# Designing an antibody Fv against a muconolactone isomerase domain protein

The target is a muconolactone isomerase domain-containing protein from Mycobacteriales.

Target sequence: MSTLTFLVNHIVERPAELDDHEWDNIVAREREIAAERIRRGMIAGLWRVPGRAANWGLWRVCSAEELHELLTSLPLARWSTFDVHLLARHPLMDPEDT

Starting Fv, with the heavy and light chains each numbered sequentially: VH: DVQLQESGPSLVKPSQTLSLTCSVTGDSISVYLWSWIRKFPGNRLEYMGYVNYEGGAHYNPSLKSRISITRDTSKNQYYLDLNSVTTEDTATYYCANGDGAYWGQGTLVTVSA VL: DIVLTQSPATLSVTPGNSVSLSCRASQSFNGYLHWYQQKSHESPRLLIKATSQRESGIPSRFSGSGSGTDFTLSINSVETEDFGMYFCQQSTAYPDTFGGGTKLEIK

The predicted pose of the binder on its target:
């Protein structure tokens, strides 16, 4: 099964109407899901943007449709902006070049 | 493979501060919410409070004037301080992650003169 | 605070039979009603999260259901390792609260 590589910028805007307890629980659920996706190899890298409620993720999934479902099912999705970039493998990353 | 371990005194005198440490291995404490829960004699459980993934703490209102929960991310530990204890604070104290998937083994703390 | 009332307080059952444990909330809420098992000298073990979602590694004989104020943990074909205390917990309304527990014991 082949995978595609996406670079995803995820920006979160906390809504004013949620209290800290409600927000903490939603973020905790998202982090559980993200941790499981990392363990399954769907997220190959995840980096925080310093000073922002944002990250960059390197996703390896089977299709754009799968990525769409994975992103939109996140607990934070309704308060999130995703900027998605499909990437192609670069020949310099092939292990056989001697 | 996340593991939690409580440590601290097993006996505390009334009016003193009960101080416990939870040591976490297998993951960074910046990932989850981290809670303290206690079980009284007679099997009653009480949620005491938690520290979030940014170090903000939130407490059960019944304890708010006496409780402090803090963390040290460099040691991967978080802490409970309960001030002005009485014999009614005798309980088994547990640390746990916020969704309850991982618990420490618990430590019995007795408050007695 | 949401009060969770568990019934019965003690439930005696012969291994192989099925049981249901009740947790009733003092007010209706949507969301996060969880079930824990605690055996003697052990820490609580999460069985069911969010009313009906079985935690990874929990046997399929455990299931959760309910809504509003009435929630149920079902154990089909109880096994000897299932005896112990069972607690419900809500995490929807601050502060989180636990039920008083049901002791499941051998008949």
């Amino acid at each position: 099964m082949s995978t595609l590589t996406f670079l995803v910028n995820h920006i979160v805007e906390r809504p004013a109407e949620l209290d800290d307890h409600e927000w903490d629980n939603i973020v905790a659920r998202e982090r559980e899901i993200a941790a499981e996706r990392i363990r399954r190899g769907m997220i190959a890298g995840l980096w925080r943007v310093p000073g922002r409620a944002a990250n960059w993720g390197l996703w390896r999934v089977c299709s754009a449709e799968e990525l769409h479902e994975l992103l939109t099912s996140l607990p934070l999705a309704r308060w999130s902006t995703f900027d998605v970039h499909l990437l192609a493998r670069h020949p310099l990353m092939d292990p056989e070049d001697t | 493979d996340v593991q939690l371990q409580e440590s601290g005194p097993s006996l505390v005198k009334p009016s003193q501060t009960l101080s416990l440490t939870c040591s976490v291995t297998g993951d960074s404490i910046s990932v989850y919410l981290w809670s303290w829960i206690r079980k009284f004699p007679g099997n009653r459980l009480e949620y005491m409070g938690y520290v979030n993934y940014e170090g903000g703490a939130h407490y059960n209102p019944s304890l708010k004037s006496r409780i402090s929960i803090t963390r040290d991310t460099s040691k991967n530990q978080y802490y409970l301080d309960l001030n002005s204890v009485t014999t009614e604070d005798t309980a088994t104290y547990y640390c746990a992650n916020g969704d309850g998937a991982y618990w420490g083994q618990g430590t019995l703390v007795t408050v007695s003169a | 605070d949401i009060v969770l009332t568990q019934s019965p307080a003690t439930l005696s059952v012969t291994p192989g039979n099925s049981v249901s444990l009740s947790c009733r909330a003092s007010q209706s809420f949507n969301g996060y009603l969880h079930w824990y098992q605690q055996k003697s000298h052990e820490s609580p073990r999460l069985l069911i999260k969010a009313t009906s979602q079985r935690e990874s590694g929990i046997p399929s004989r455990f299931s959760g259901s309910g809504s509003g104020t009435d929630f149920t943990l079902s154990i089909n074909s109880v096994e000897t390792e299932d005896f112990g205390m069972y607690f419900c917990q809500q995490s929807t309304a601050y502060p989180d609260t636990f039920g008083g527990g049901t002791k499941l014991e051998i008949k």

All structures here are computed, and so is every verdict on whether a change strengthens, weakens or maintains binding; none is measured.

## 1. Light chain position 49

The first mutant has arginine in place of light Lys49, and its predicted effect is neutral. The lysine, a framework residue, only grazes target Glu32, and the arginine makes no lasting contact with the target. Light Tyr32 also stops resting against target Arg29, at no evident cost. Trading one positive side chain for another at the fringe of the site seems to matter little, and the starting Fv remains the best design so far.

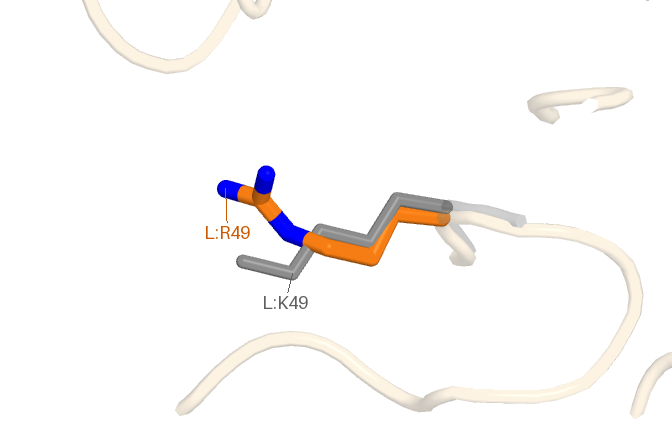
Arginine (orange) replaces light Lys49 (gray), with the old binder laid onto the new pose; target residues, blue in the close-ups, are too distant to appear here. The close-ups each come from a single predicted structure, whose polar contacts are dashed; only those that persist from model to model count as bonds in the text.

## 2. Heavy chain position 99

With isoleucine in place of heavy Asp99, predicted binding is essentially unchanged. The aspartate, in CDR-H3, lies against target Glu32, which puts two negative charges close together. Isoleucine keeps the contact and removes the like charge, but it offers a carboxylate no polar partner. Relief from repulsion may be offset by setting a greasy group beside a charged one. The substitution is not kept.

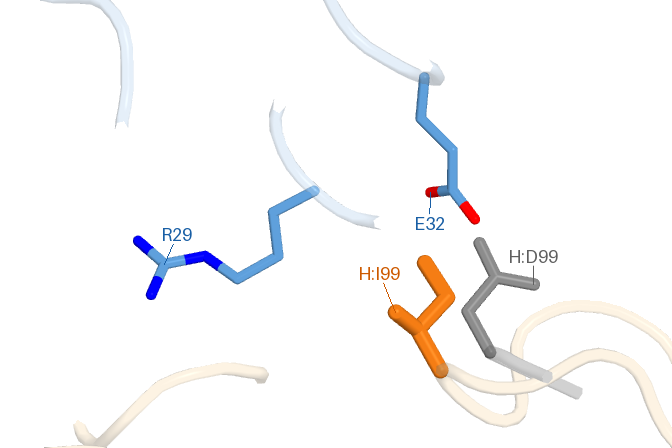
Isoleucine in place of heavy Asp99, with target Arg29 and Glu32.

## 3. Heavy chain position 58

Tyrosine in place of heavy His58 has a negative predicted effect. The histidine, in CDR-H2, sits against target Asp20 and hydrogen-bonds to target Asp24. The mutant cannot be placed reliably on the target, so its contacts are unknown. Tyrosine can donate a hydrogen bond too, but its longer, rigid side chain may put the donor in the wrong spot for these aspartates. Histidine stays.

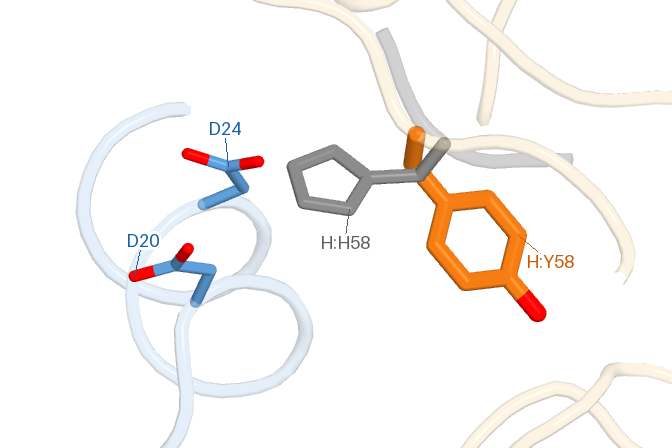
Tyrosine in place of heavy His58, with target Asp20 and Asp24.

## 4. Heavy chain position 53

This mutant carries arginine in place of heavy Tyr53, and the predicted effect is negative. The CDR-H2 tyrosine hydrogen-bonds to target Asp24 and lies along Asp24, Val27 and Arg31, which span successive turns of a target helix. No trustworthy arrangement emerges for the mutant. Although arginine might seem a good partner for Asp24, it gives up the aromatic ring and could bring positive charge near target Arg31. Either could account for the loss, and the tyrosine is retained.

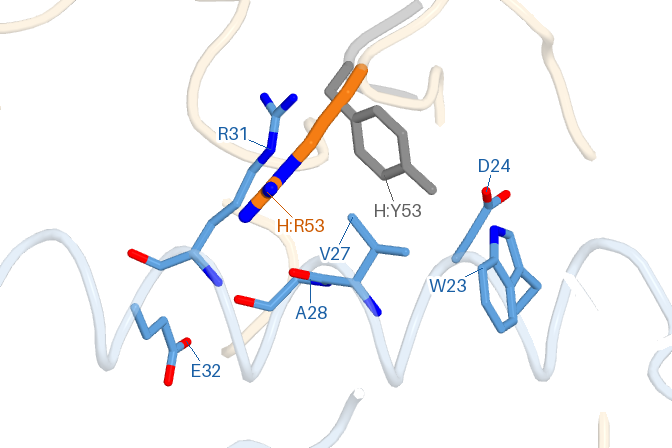
Arginine in place of heavy Tyr53, laid onto the earlier design's pose, with target Trp23, Asp24, Val27, Ala28, Arg31 and Glu32.

## 5. Heavy chain position 53 and light chain position 96

Arginine in place of heavy Tyr53 now comes with glutamine in place of light Asp96. Together they have a negative predicted effect. In the best design so far, Asp96 of CDR-L3 hydrogen-bonds to target His21, so this mutant alters contacts on both chains, and its binding mode is uncertain. Since the arginine is unfavorable by itself, we learn only that glutamine fails to rescue it. Neither substitution is carried forward.

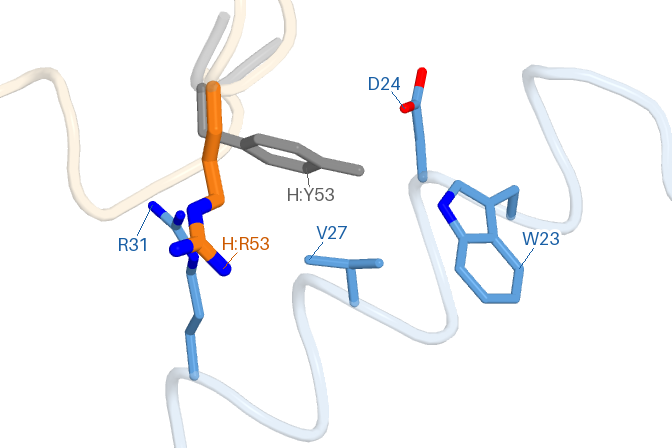
Arginine in place of heavy Tyr53 in the double mutant, laid onto the earlier design's pose, with target Trp23, Asp24, Val27 and Arg31.

## 6. Heavy chain position 50

For serine in place of heavy Tyr50, the predicted effect is negative. This CDR-H2 tyrosine presses against target His21 and Asp24 and hydrogen-bonds to the latter. The modelled mutant has no dependable position on the target. Serine keeps a hydroxyl group, but on a much shorter side chain, so it probably neither reaches Asp24 nor fills the space left by the ring. Tyr50 stays.

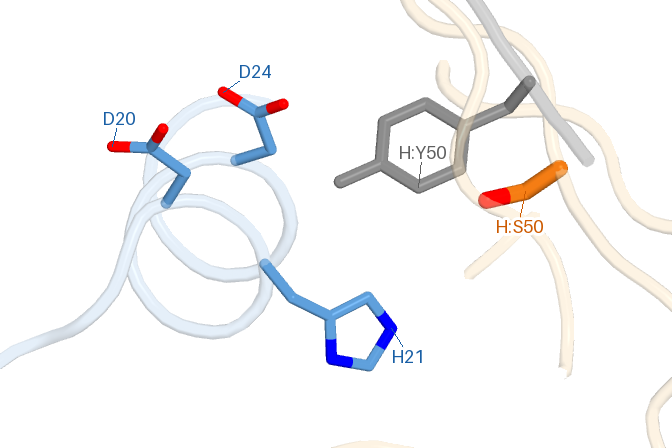
Serine in place of heavy Tyr50, with target Asp20, His21 and Asp24.

## 7. Heavy chain position 33

Putting alanine in place of heavy Leu33 gives a negative predicted effect. The leucine, in CDR-H1, fits against target Asp24 and Ala28, and without it the complex cannot be modelled with confidence. A small target residue such as Ala28 leaves room on the helix surface for the binder to fill, and a lone methyl group is likely too little. The starting Fv is still the best design so far.

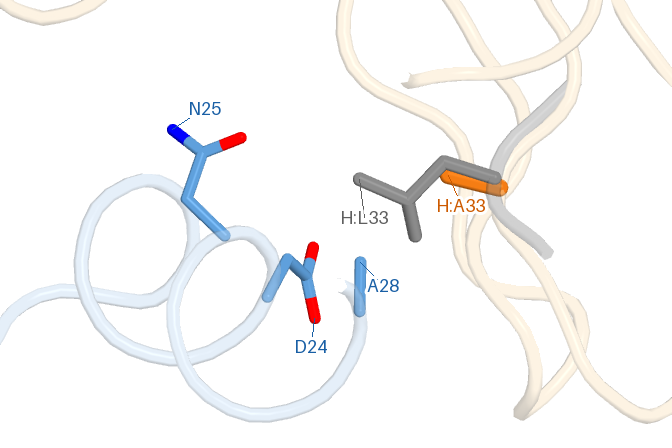
Alanine in place of heavy Leu33, laid onto the earlier design's pose, with target Asp24, Asn25 and Ala28.

## 8. Heavy chain position 58 and light chain position 94

Here the mutant has arginine in place of heavy His58 and leucine in place of light Tyr94. The predicted effect is positive. Where histidine made a hydrogen bond to target Asp24, arginine forms salt bridges with both Asp20 and Asp24 while still lying against Asp20. Leucine, in CDR-L3, takes over the tyrosine's contact with target His21. That histidine also gains hydrogen bonds with heavy Tyr50 and, through a backbone contact, with light Ser91.

A flexible, positively charged side chain plausibly suits the two aspartates in a way that tyrosine at position 58 does not. Still, the substitutions arrive together, so neither can take the credit alone. Both are kept, and this mutant becomes the best design so far.

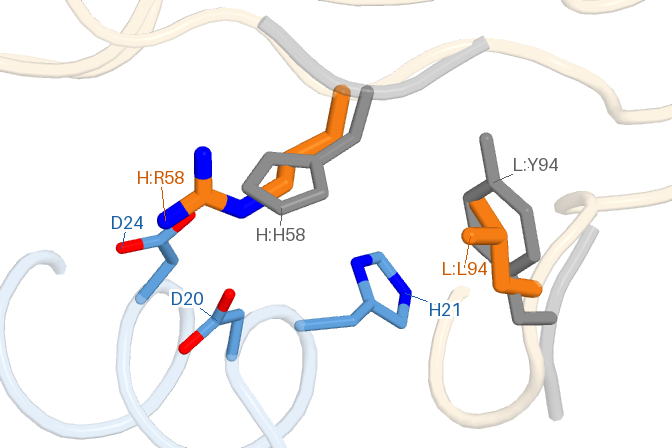
Arginine in place of heavy His58 and leucine in place of light Tyr94, with target Asp20, His21 and Asp24.

## 9. Heavy chain position 52 and light chain position 94

Lysine in place of heavy Asn52, paired with methionine in place of light Leu94, has a negative predicted effect. The CDR-H2 asparagine hydrogen-bonds to target Asp24, and the leucine rests on target His21. The mutant's placement is too uncertain to show what replaces these contacts. Lysine may be too long for a spot where several side chains already converge on Asp24, though the methionine could also be responsible. Both are discarded.

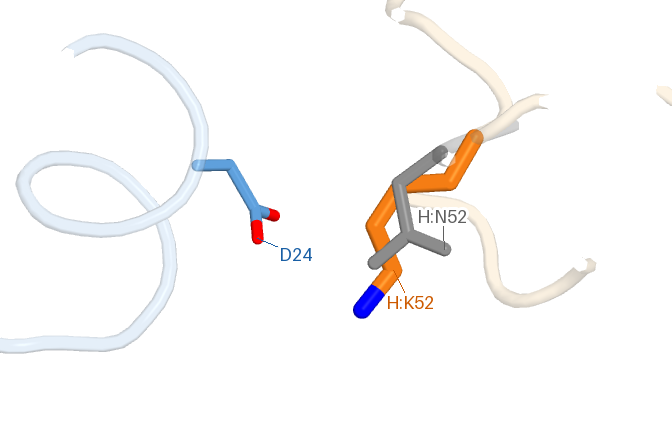
Lysine in place of heavy Asn52, with target Asp24.

## 10. Light chain position 93

The predicted effect of serine in place of light Ala93 is negligible. Either CDR-L3 residue just brushes target His21, and the added hydroxyl finds no partner on the target. Heavy Val31 picks up a contact with target Arg31, with no apparent benefit. The best design so far keeps its alanine.

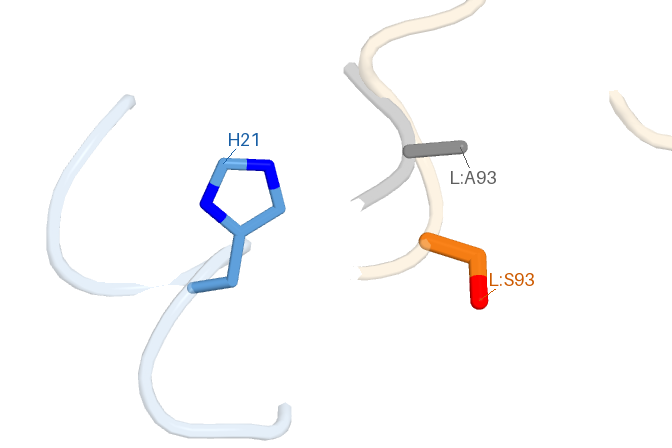
Serine in place of light Ala93, with target His21.

## 11. Light chain position 92

Isoleucine in place of light Thr92 leaves predicted binding about where it was. The threonine, also in CDR-L3, has only a glancing contact with target His21. Isoleucine skims both His21 and Glu22 without settling against either. Extra hydrophobic surface presumably earns little unless it is buried, and the substitution is dropped.

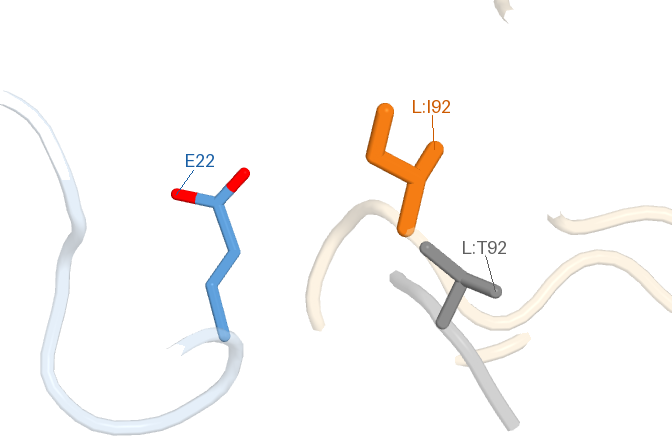
Isoleucine in place of light Thr92, with target Glu22.

## 12. Heavy chain position 30 and light chain position 91

This mutant combines glutamate in place of heavy Ser30 with asparagine in place of light Ser91, for a neutral predicted effect. In the best design so far, Ser30 of CDR-H1 hardly reaches target Arg31. The glutamate makes a backbone hydrogen bond with it, but no salt bridge. Asparagine keeps the backbone hydrogen bond that Ser91 has with target His21 and adds one with Asn25. The new bonds bring no net gain, a reminder that polar groups must give up bonds to water to make them. Neither substitution is kept.

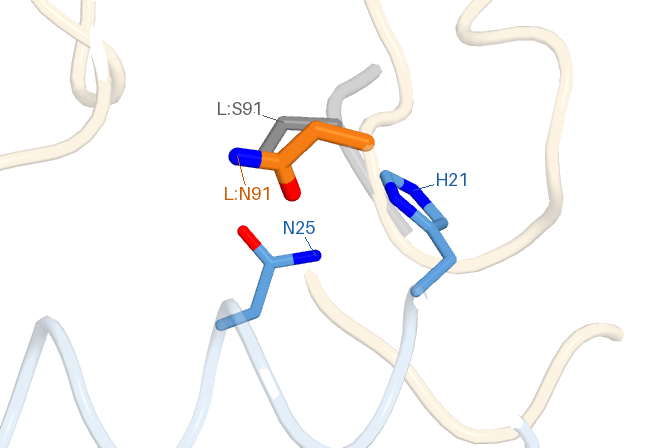
Asparagine in place of light Ser91, with target His21 and Asn25.

## 13. Heavy chain position 99

With asparagine in place of heavy Asp99, the predicted effect is positive. The aspartate holds a negative charge near target Glu32, whereas the similarly sized, neutral asparagine nestles against Glu32 and hydrogen-bonds to it. Heavy Val31 also comes into contact with target Arg31.

Compare isoleucine at this position, which removed the same charge without benefit, although in the starting Fv. The likely lesson is that ending the repulsion pays off when the new side chain can also donate a hydrogen bond. This mutant is now the best design so far.

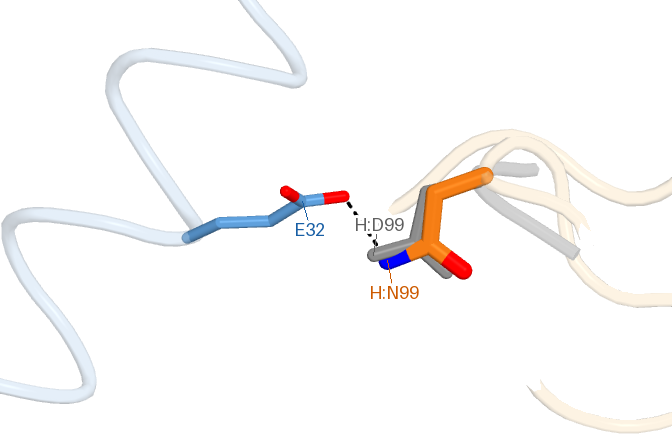
Asparagine in place of heavy Asp99, with target Glu32.

## 14. Heavy chain position 31 and light chain position 91

Leucine in place of heavy Val31 and aspartate in place of light Ser91 together produce a positive predicted effect. The CDR-H1 valine lies against target Arg31 and shares a backbone hydrogen bond with it, and leucine retains only the hydrogen bond. Ser91 at this stage has a backbone hydrogen bond with target Asn25, while aspartate has such bonds with both Asn25 and His21.

Asparagine at light position 91 made the same bonds in a mutant with no predicted gain, so these contacts do not fully explain the result. Neither substitution is tested alone, and both pass into the best design so far.

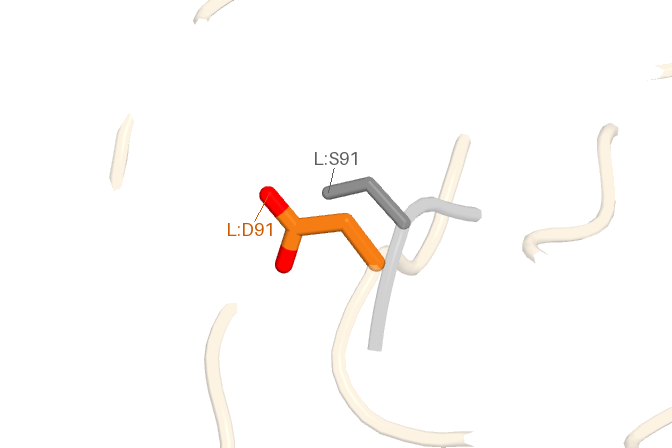
Aspartate in place of light Ser91, with no target residue near enough to be drawn.

## 15. Heavy chain position 32 and light chain position 93

When a mutant has phenylalanine in place of heavy Tyr32 and serine in place of light Ala93, the predicted effect is neutral. Phenylalanine lies against target Arg31 and Glu32 just as the CDR-H1 tyrosine does, which suggests that the ring makes this contact and the hydroxyl is dispensable. Serine, like alanine, again only grazes target His21. The best design so far is unchanged.

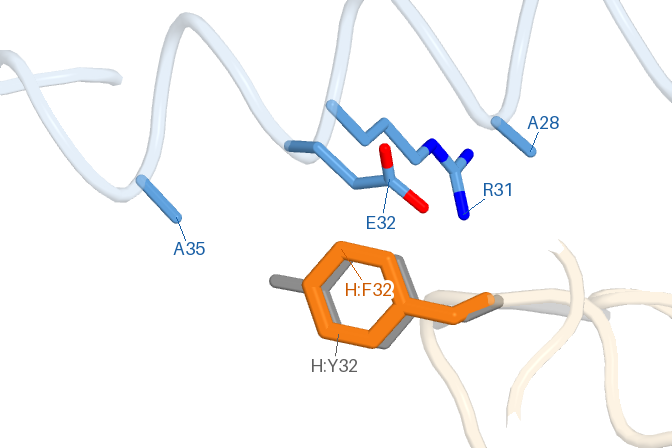
Phenylalanine in place of heavy Tyr32, with target Ala28, Arg31, Glu32 and Ala35.

## 16. Heavy chain position 56

Asparagine in place of heavy Gly56 has a positive predicted effect. Neither residue makes sustained contact with the target from this CDR-H2 position, and heavy Tyr53 even loses its hydrogen bond to target Asp24. The contacts do not explain the gain. An influence on loop shape is possible, but that is conjecture. The substitution is kept.

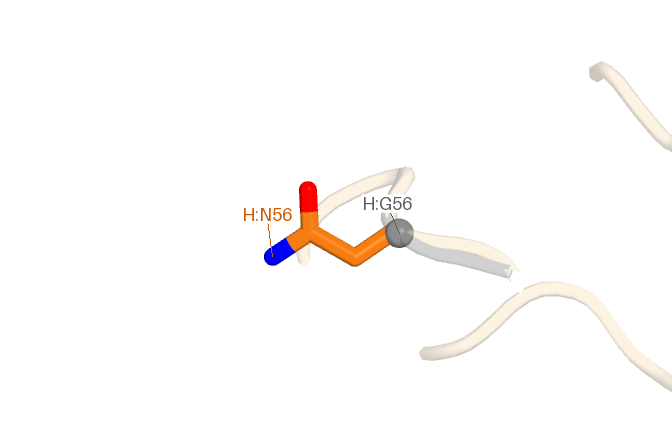
Asparagine in place of heavy Gly56, with no target residue within drawing range.

## The resulting design and what the target favors

The best design overall is mutant 16: VH: DVQLQESGPSLVKPSQTLSLTCSVTGDSISLYLWSWIRKFPGNRLEYMGYVNYEGNARYNPSLKSRISITRDTSKNQYYLDLNSVTTEDTATYYCANGNGAYWGQGTLVTVSA VL: DIVLTQSPATLSVTPGNSVSLSCRASQSFNGYLHWYQQKSHESPRLLIKATSQRESGIPSRFSGSGSGTDFTLSINSVETEDFGMYFCQQDTALPDTFGGGTKLEIK

It carries heavy Leu31, Asn56, Arg58 and Asn99, along with light Asp91 and Leu94. Its predicted binding is far better than that of the starting Fv, and its interface is modelled with moderate confidence.

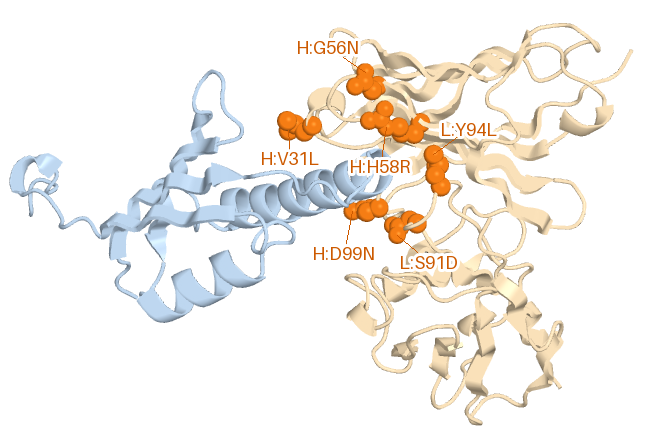
The final complex, with the target in pale blue, the binder in pale orange and the side chains that differ from the start as orange spheres.

The predictions favor a binder that lies along the target's helical surface from Asp20 to Glu32, with Asp24 as the hub. Heavy Tyr50 and Asn52 hydrogen-bond to that aspartate, and heavy Arg58 forms a salt bridge with it while resting on Asp20. Further along, they favor bulky side chains: heavy Leu33 over target Asp24, Asn25 and Ala28, heavy Tyr53 along Asp24, Val27 and Arg31, and an aromatic ring at heavy position 32 against Arg31 and Glu32. For target Glu32, the preferred partner at heavy position 99 is a neutral hydrogen-bond donor.

On the light chain, the favored design surrounds target His21 with leucine at position 94, a hydrogen bond from Asp96 and a backbone hydrogen bond involving Asp91, which also reaches target Asn25. The substitutions tried at light positions 49, 92 and 93 make little predicted difference.

The predictions argue against shrinking heavy Tyr50 or Leu33 and against tyrosine at heavy position 58. They also caution against adding positive charge just anywhere near target Asp24: arginine at heavy position 58 belongs to an improved mutant, whereas arginine at 53 is unfavorable, as is the double mutant with lysine at 52.